Substitutions in a nanobody directed at thioredoxin

The target is thioredoxin from Nonlabens.

Target sequence: MSKFGELINTEKPVLLSFFTEWNEESQSMQDILKNVAATLGDQAKVIKINVDKNVELSNALRIKTLPTFILYKSGEMMWRQSGIQDGNALVTLLQQYS

Starting nanobody, numbered sequentially along the chain: QVQLQESGGGLVQAGGSLRLSCAASGIIVSPNILAWYRQTPGKQRERIAIIGSDGRTKYVDSVKGRFTISRDDAKNTMYLQMNSLIPEDTAVYYCNLMATIDFIERDFWGRGTQVTVSS

Backbone model:
Amino acid sequence: MSKFGELINTEKPVLLSFFTEWNEESQSMQDILKNVAATLGDQAKVIKINVDKNVELSNALRIKTLPTFILYKSGEMMWRQSGIQDGNALVTLLQQYS
Amino acid sequence: QVQLQESGGGLVQAGGSLRLSCAASGIIVSPNILAWYRQTPGKQRERIAIIGSDGRTKYVDSVKGRFTISRDDAKNTMYLQMNSLIPEDTAVYYCNLMATIDFIERDFWGRGTQVTVSS
């Protein structure tokens, strides 16, 4: 099983947030994502993926704009959206898949 | 074991200069993003400068034009050149290495070095 496969192949929902240090919109999500993770605790995983350090994965997933969010559950992509997201909306989404 | 050790802090008069160094051991800096943070009492740690593996830099407005972050990957070290210091620059300065391990960002921190700027 690949390292990425191990990361997303869990019963808990896994929210991947693709970001770069050089883009203001993706940086604006940093504190929001910390709060989302804190709110959900053990119900979900919130994981940031730096596209500049994960070029092959980012290309394979066709990450074109940042930020981009992908929700996985049990290795299956359940939801994907680009652009800034509301923190409460992300909490509600992750709770639905918990 | 990853260790980051800052040096070069101290007391300096306003208008003066200091150069901070951060030496890394237990991890190679070259593929990683490096940053300097500072913290004043009662406030949260603030990232003031960042340098990517490709040499790209970014600064907060309060230090732009006065501070320069640099890296020497051969020496496994990064630097912060601080010019035109003002009393508001008084803080504990921390070096930070952002590594990606199995797709997950991991932060490593130095223990900090005090910089005090007298008027």

All structures and binding outcomes here are predictions from modelling, not measurements.

The first candidate carries P31→Q in the binder's CDR1, where the proline only grazes the target's K53. For this variant, the predicted affinity holds about steady, so the starting design remains the incumbent, the best design so far. Glutamine makes the same marginal contact, and its amide apparently finds no useful partner.

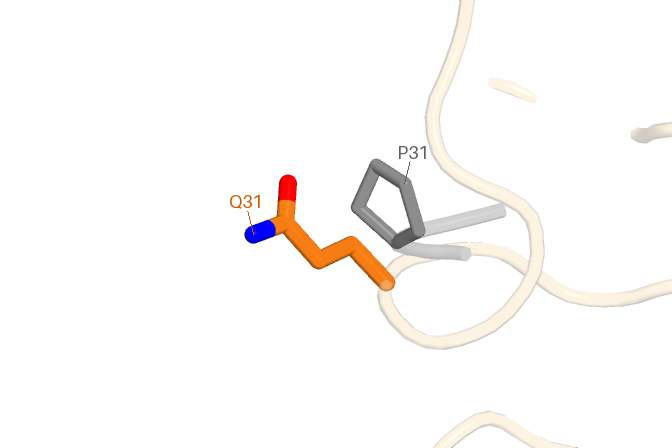
Position of P31→Q, with the old side chain gray and the new one orange; target residues, blue in the close-ups, are too distant to appear here. Throughout, dashed lines are the polar contacts of just the one model drawn; only those that persist from model to model count as bonds in the text.

The next candidate combines I51→P in CDR2 with F103→W in CDR3. I51 brushes the target's W22, while F103 rests against the target's K3, F4, L7, N54 and L57. The pair seems to hurt predicted binding and is dropped. No reliable bound arrangement emerges. Proline may distort the backbone, or tryptophan may be too large for this mostly helical patch, but the effects cannot be separated.

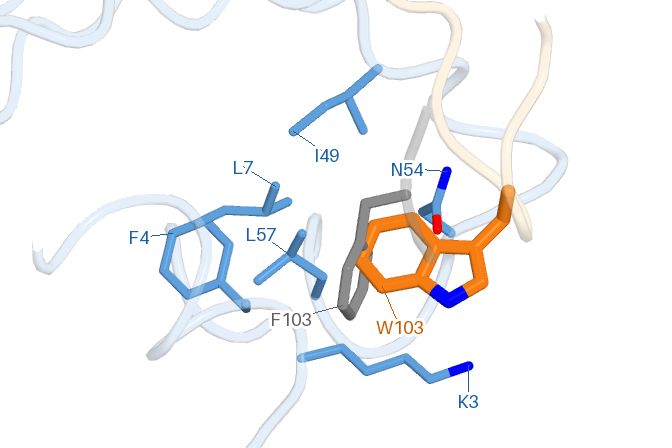
F103→W with target residues K3, F4, L7, I49, N54 and L57.

D102→E lengthens an acidic CDR3 side chain that lies against the target's K3. This is predicted to destabilize the complex, and the incumbent stays. The model cannot place the variant with confidence. Since the charge is preserved, the length or backbone preferences of aspartate may be what matter.

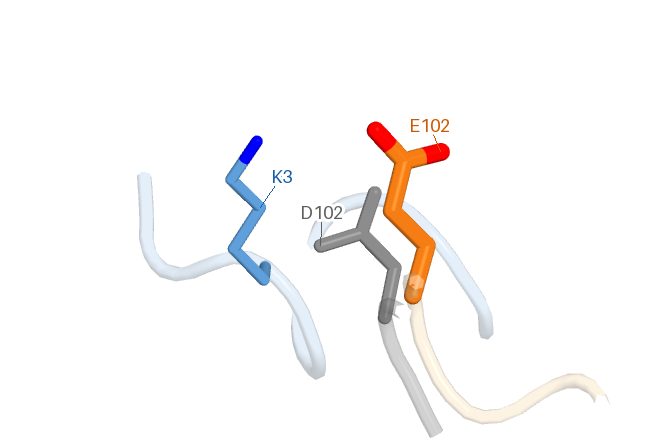
D102→E beside the target's K3.

Now D102→I is paired with F103→Y, altering both the contact with the target's K3 and the ring that sits on its F4, L7 and L57. The computed affinity declines, and neither substitution is kept. Again the binding geometry is uncertain. Removing a charge near lysine could be costly, as could bringing a hydroxyl into a greasy patch, and this candidate does not distinguish them.

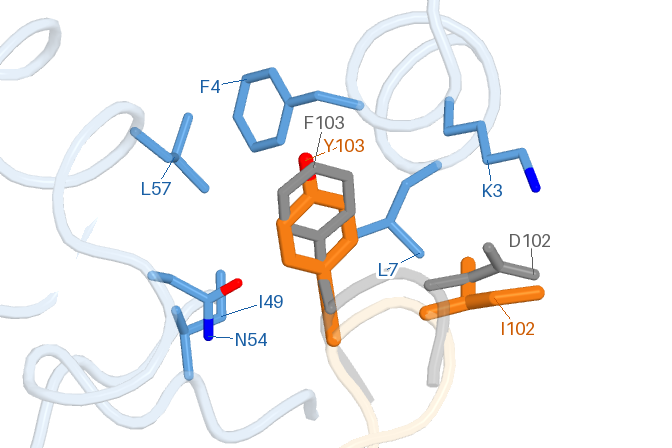
D102→I and F103→Y with target residues K3, F4, L7, I49, N54 and L57.

E105→D shortens a CDR3 residue that packs against the target's F19. It seems to matter little for predicted binding, and the incumbent retains glutamate. Aspartate only skims the target's F19, N50 and K53. The binder also loses the hydrogen bond from its framework residue R47 to target Q27, the salt bridge from K58 to target E24, and the contact of F103 with target N54, which suggests that these contribute little.

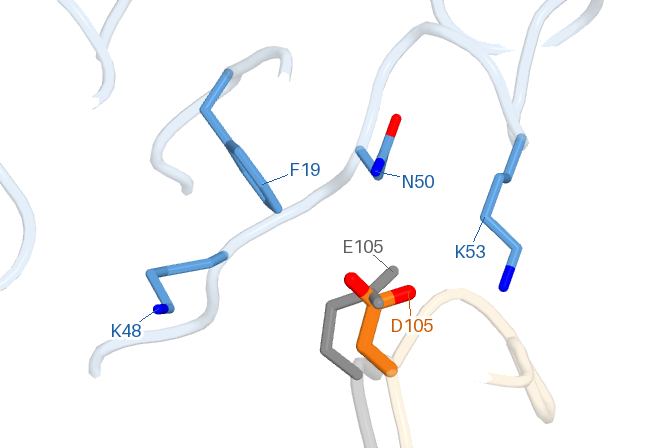
E105→D with target residues F19, K48, N50 and K53.

In CDR2, R56→I replaces an arginine lying against the target's W22. The complex is expected to be less stable, so arginine stays. The variant has no dependable docked position. A flat, positively charged guanidinium group can stack on a tryptophan ring, and a short, branched hydrocarbon probably cannot stand in for it.

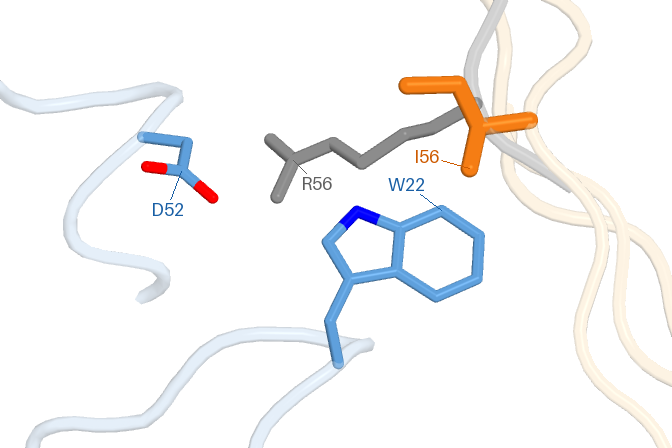
R56→I near the target's W22 and D52.

R56→K changes the same contact with target W22 while keeping the positive charge. Predicted affinity falls, and the incumbent is unchanged. The lysine variant cannot be placed reliably either. Charge alone therefore seems insufficient, which points to the shape or reach of arginine.

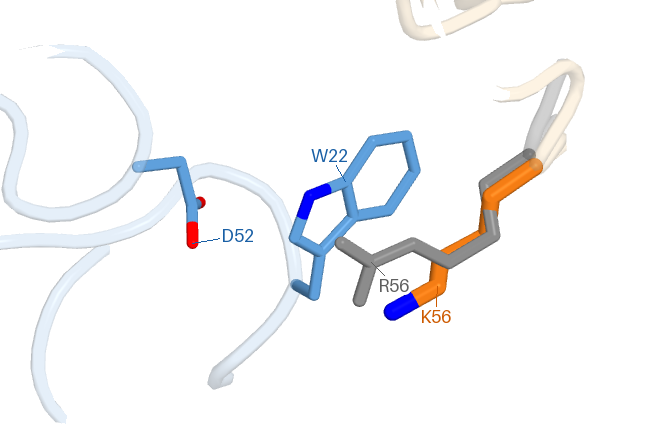
R56→K near the target's W22 and D52.

K58→W removes a CDR2 lysine that hydrogen-bonds to the backbone of the target's E21 and forms a salt bridge with its E24. The substitution appears to harm predicted binding and is discarded. The model settles on no trustworthy complex. A bulky, neutral ring is plausibly a poor replacement for a flexible amine at this acidic loop.

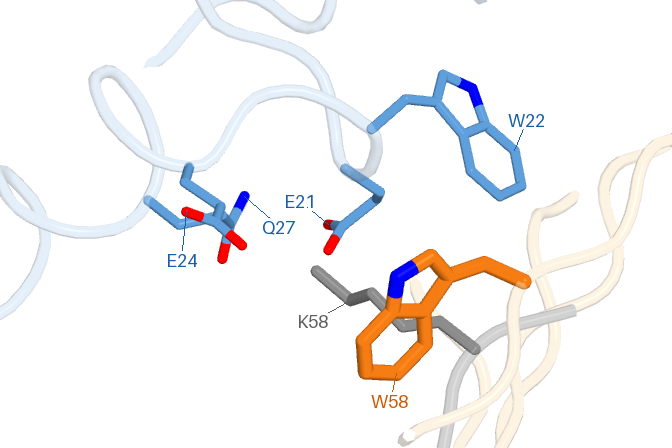
K58→W with target residues E21, W22, E24 and Q27.

T100→V exchanges a hydroxyl for a methyl group in CDR3, where threonine leans on the target's K53. This leaves the modelled stability roughly unchanged, and it is not adopted. Valine leans on K53 too, although the binder's K58 loses target E24 and its F103 loses target N54. The hydroxyl seems dispensable in this design.

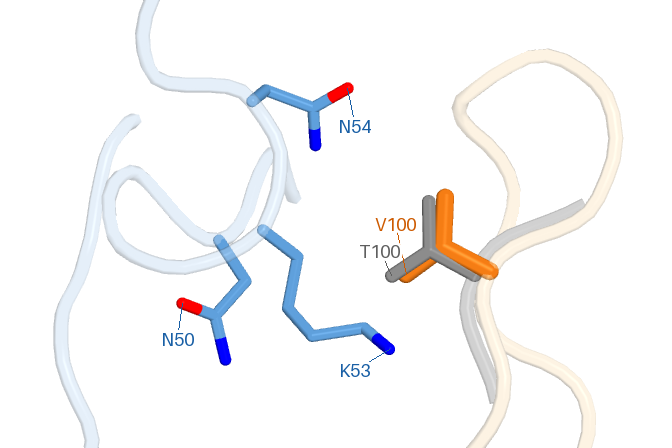
T100→V with target residues N50, K53 and N54.

M98→K puts a charge into CDR3, at a residue whose backbone hydrogen-bonds to the target's K53. The predicted affinity improves greatly, and this candidate becomes the incumbent. K98 itself only lightly touches target E21 and K53, while the backbone of binder P31 now bonds to K53. The binder's K58 loses its salt bridge to target E24, and its E105 leaves target F19 and comes close to target E21, a like charge. These contacts do not readily explain so large a gain, though a positive charge near the two glutamates may be favorable.

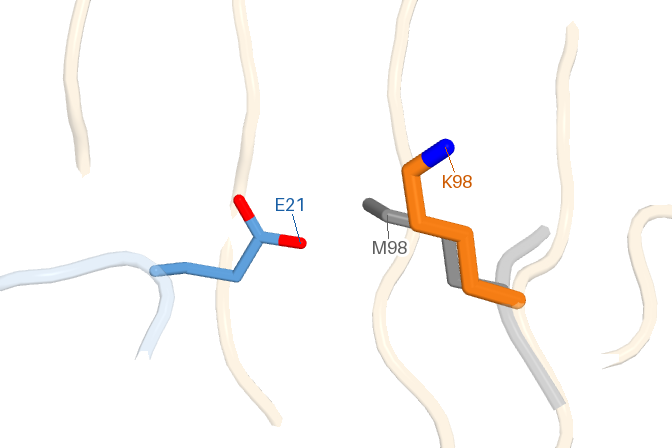
M98→K beside the target's E21.

F103→L is tried on this incumbent, in which the binder's phenylalanine touches the target's K3, F4, N54 and L57. It seems to weaken predicted binding, so phenylalanine is retained. Leucine contacts target F4, L7, N54 and L57 but not K3. Elsewhere, binder K98 settles against target E21, and binder K58 loses its bond to the E21 backbone. Leucine is hydrophobic too, but may cover the patch less well than a broad ring.

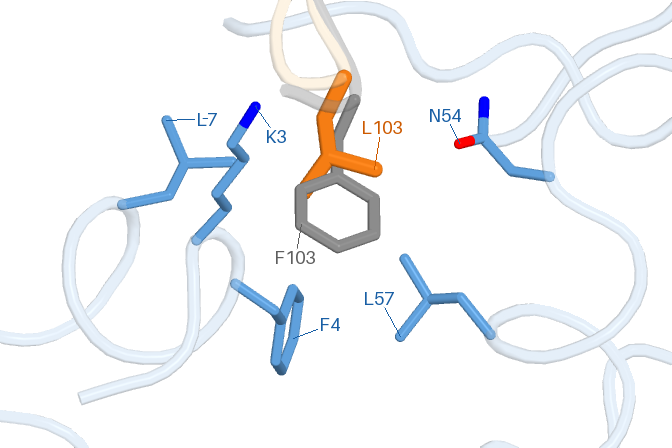
F103→L with target residues K3, F4, L7, N54 and L57.

The next candidate joins P31→I with T100→S. The binder's P31 bonds through its backbone to the target's K53, and T100 packs against that same lysine. Together they are predicted to stabilize the complex, and both pass into a new incumbent. I31 has no consistent target contact, while S100 stays against K53. Binder N32 gives up a hydrogen bond to K53, but I33 now packs on it and the K98 backbone bonds to it. Binder E105 returns to target F19 and moves away from E21. The loops may fit better around K53, but neither substitution can be credited alone.

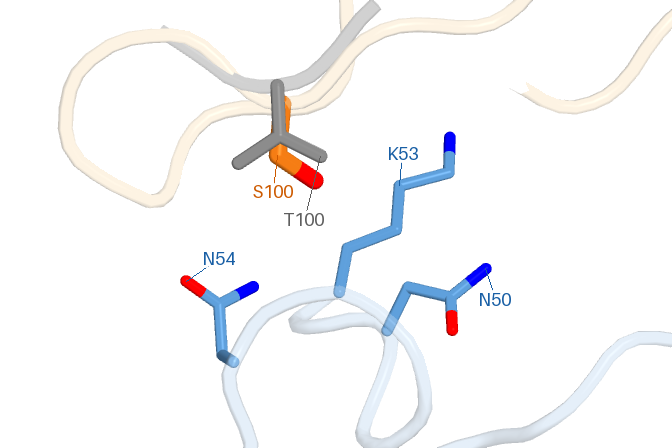
T100→S with target residues N50, K53 and N54.

R56→V revisits the binder arginine that rests on the target's W22. Computed affinity drops sharply, and the incumbent stands. No credible bound position is found. Isoleucine, lysine and valine all lack the planar guanidinium group, which strengthens the inference that it matters here.

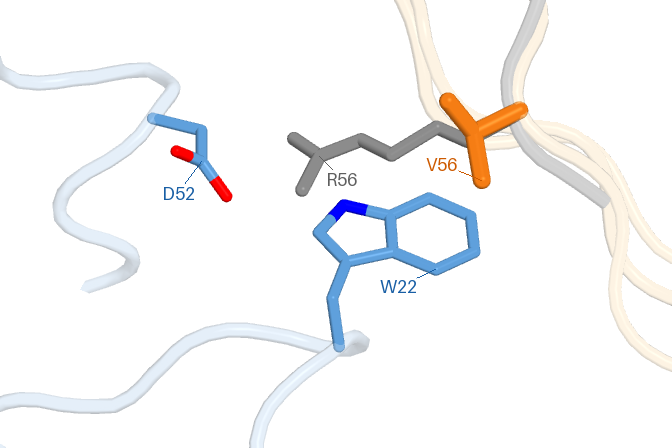
R56→V, overlaid on the incumbent's pose, near the target's W22 and D52.

K98→F replaces the binder lysine whose backbone bonds to the target's K53. This appears to damage predicted binding severely, and lysine stays. The model gives no reliable placement. Both methionine and phenylalanine fare worse than lysine, consistent with a preference for positive charge near target E21, and the rigid ring may also crowd the site.

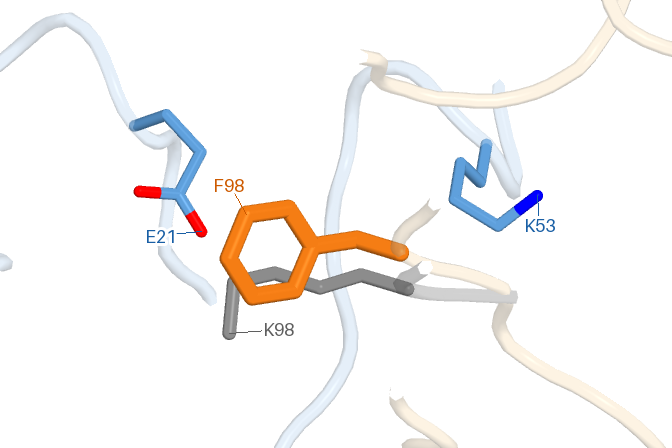
K98→F with the target's E21 and K53.

I33→T introduces a hydroxyl in CDR1, where isoleucine packs against the target's K53. The complex is predicted to become more stable, and this candidate takes over as incumbent. T33 hydrogen-bonds to K53. Binder I104 gains contact with target I47, and binder E105 forms a backbone-to-backbone hydrogen bond with target K48, though it again approaches E21. Threonine probably suits the lysine better because it keeps a branched shape while offering a polar partner.

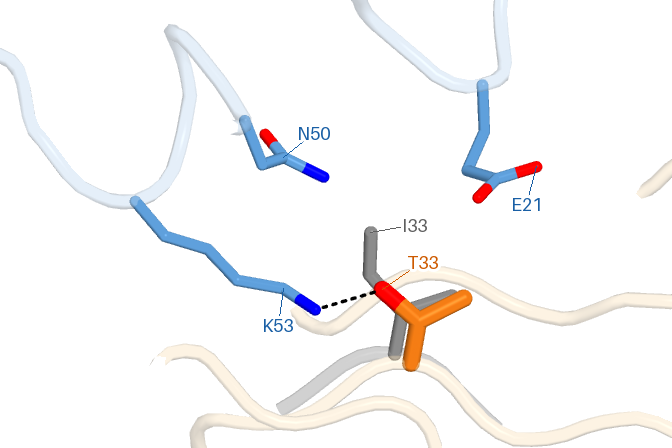
I33→T with target residues E21, N50 and K53.

A99→H enlarges a CDR3 residue that barely reaches the target's K53. Predicted affinity declines steeply, so alanine is kept. Histidine makes no more of that contact. Binder D102 and F103 gain contacts with target K3 and L7, respectively, but S100 loses a hydrogen bond to target N54, I104 leaves target L7, and E105 loses its backbone bond to target K48. The substitution seems to act by shifting the loop.

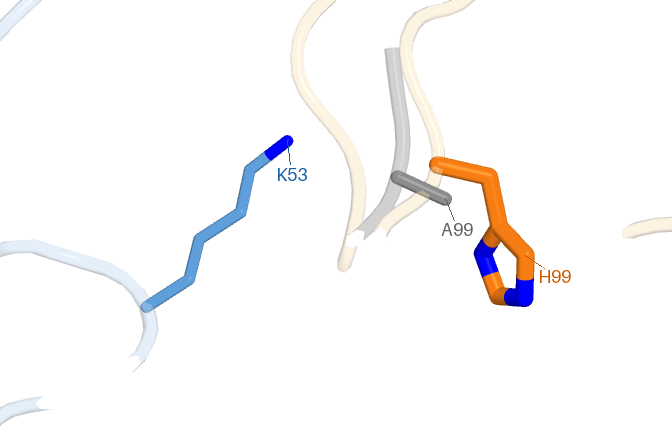
A99→H beside the target's K53.

I51→V trims a CDR2 residue that has no steady contact with the target in the incumbent. It seems to help predicted binding and is carried forward in a new incumbent. Valine just brushes target W22, and binder E105 gains packing against target K53. The contacts say little about why, so the benefit may come indirectly from packing within the nanobody.

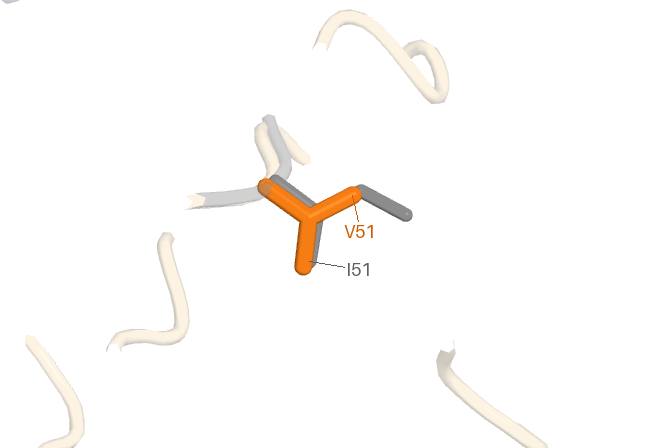
I51→V, with no target residue near enough to be drawn.

A99→S adds only a hydroxyl to the binder alanine at the edge of the target's K53. It is predicted to destabilize the complex greatly and is rejected. Serine still barely meets K53. Binder F103 gains target N54, but I104 loses target I47, and E105 loses both its packing and its backbone bond with target K48. Histidine broke that bond too, suggesting that a small, nonpolar residue here holds CDR3 against the target's strand.

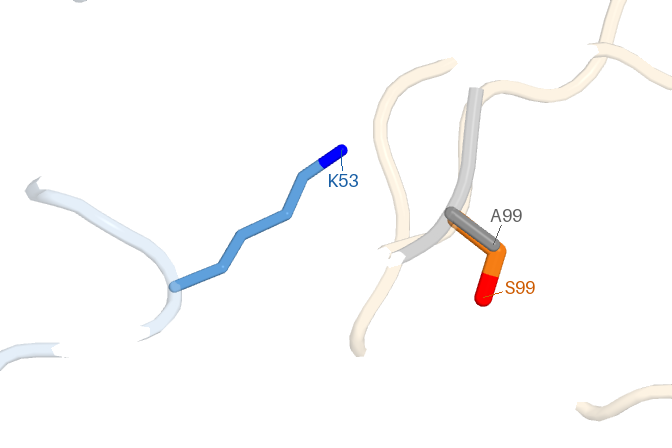
A99→S beside the target's K53.

F103→L is now tried in the current incumbent, where the binder's ring contacts the target's K3, F4 and L57. The predicted affinity declines markedly, and phenylalanine stays. Leucine keeps those contacts and adds target L7, and binder D102 meets K3, but binder E105 no longer packs on target K48 or K53. Leucine has thus fared worse in two settings, so touching the same residues is probably not the same as fitting them.

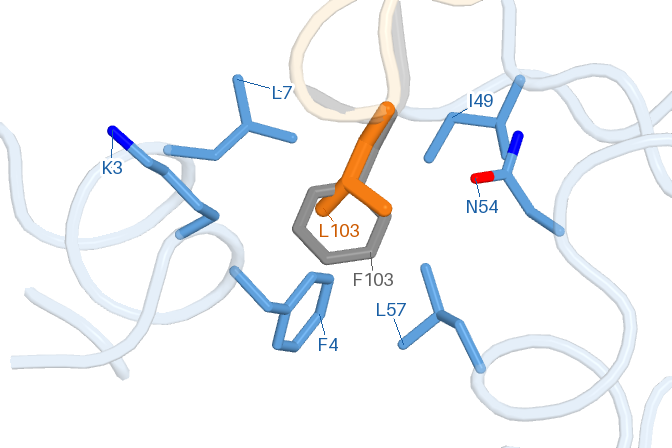
F103→L with target residues K3, F4, L7, I49, N54 and L57.

The best design overall carries P31→I, I33→T, I51→V, M98→K and T100→S. It is predicted to bind far better than the starting nanobody, with a confidently modelled interface.

Final sequence: QVQLQESGGGLVQAGGSLRLSCAASGIIVSINTLAWYRQTPGKQRERIAIVGSDGRTKYVDSVKGRFTISRDDAKNTMYLQMNSLIPEDTAVYYCNLKASIDFIERDFWGRGTQVTVSS

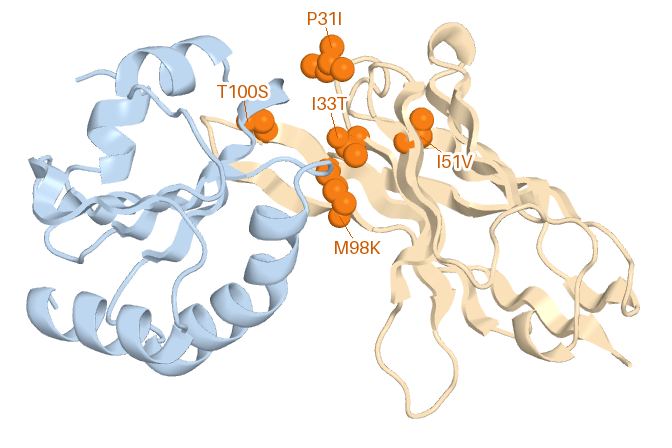
The final complex, with the target pale blue, the binder pale orange and the substituted side chains as orange spheres.

At the target's E21 and W22 loop, the predictions favor positive side chains of particular shapes: binder R56 against W22, K58 bonded to the E21 backbone, and K98 beside E21. Binder R47 adds a salt bridge to E21 and I50 packs on both loop residues, although neither was varied. Around the target's K53, the predictions favor small polar partners, with T33 bonding to it and S100 lying against it while bonding to target N54. Serine's own contribution was never isolated.

On the target's helical patch of K3, F4 and L57, the predictions favor phenylalanine at binder position 103, with aspartate next to it at 102. In the final model, binder I104 covers target L7 and I47, while E105 packs on target F19, K48, N50 and K53, bonds to the K48 backbone and forms a salt bridge with K53. Alanine at 99 appears to support that arrangement, and valine is preferred to isoleucine at 51. The changes to avoid, according to the predictions, are replacing R56, placing aromatic rings at 58 or 98, putting larger or polar residues at 99, lengthening D102 to glutamate, and exchanging F103 for leucine.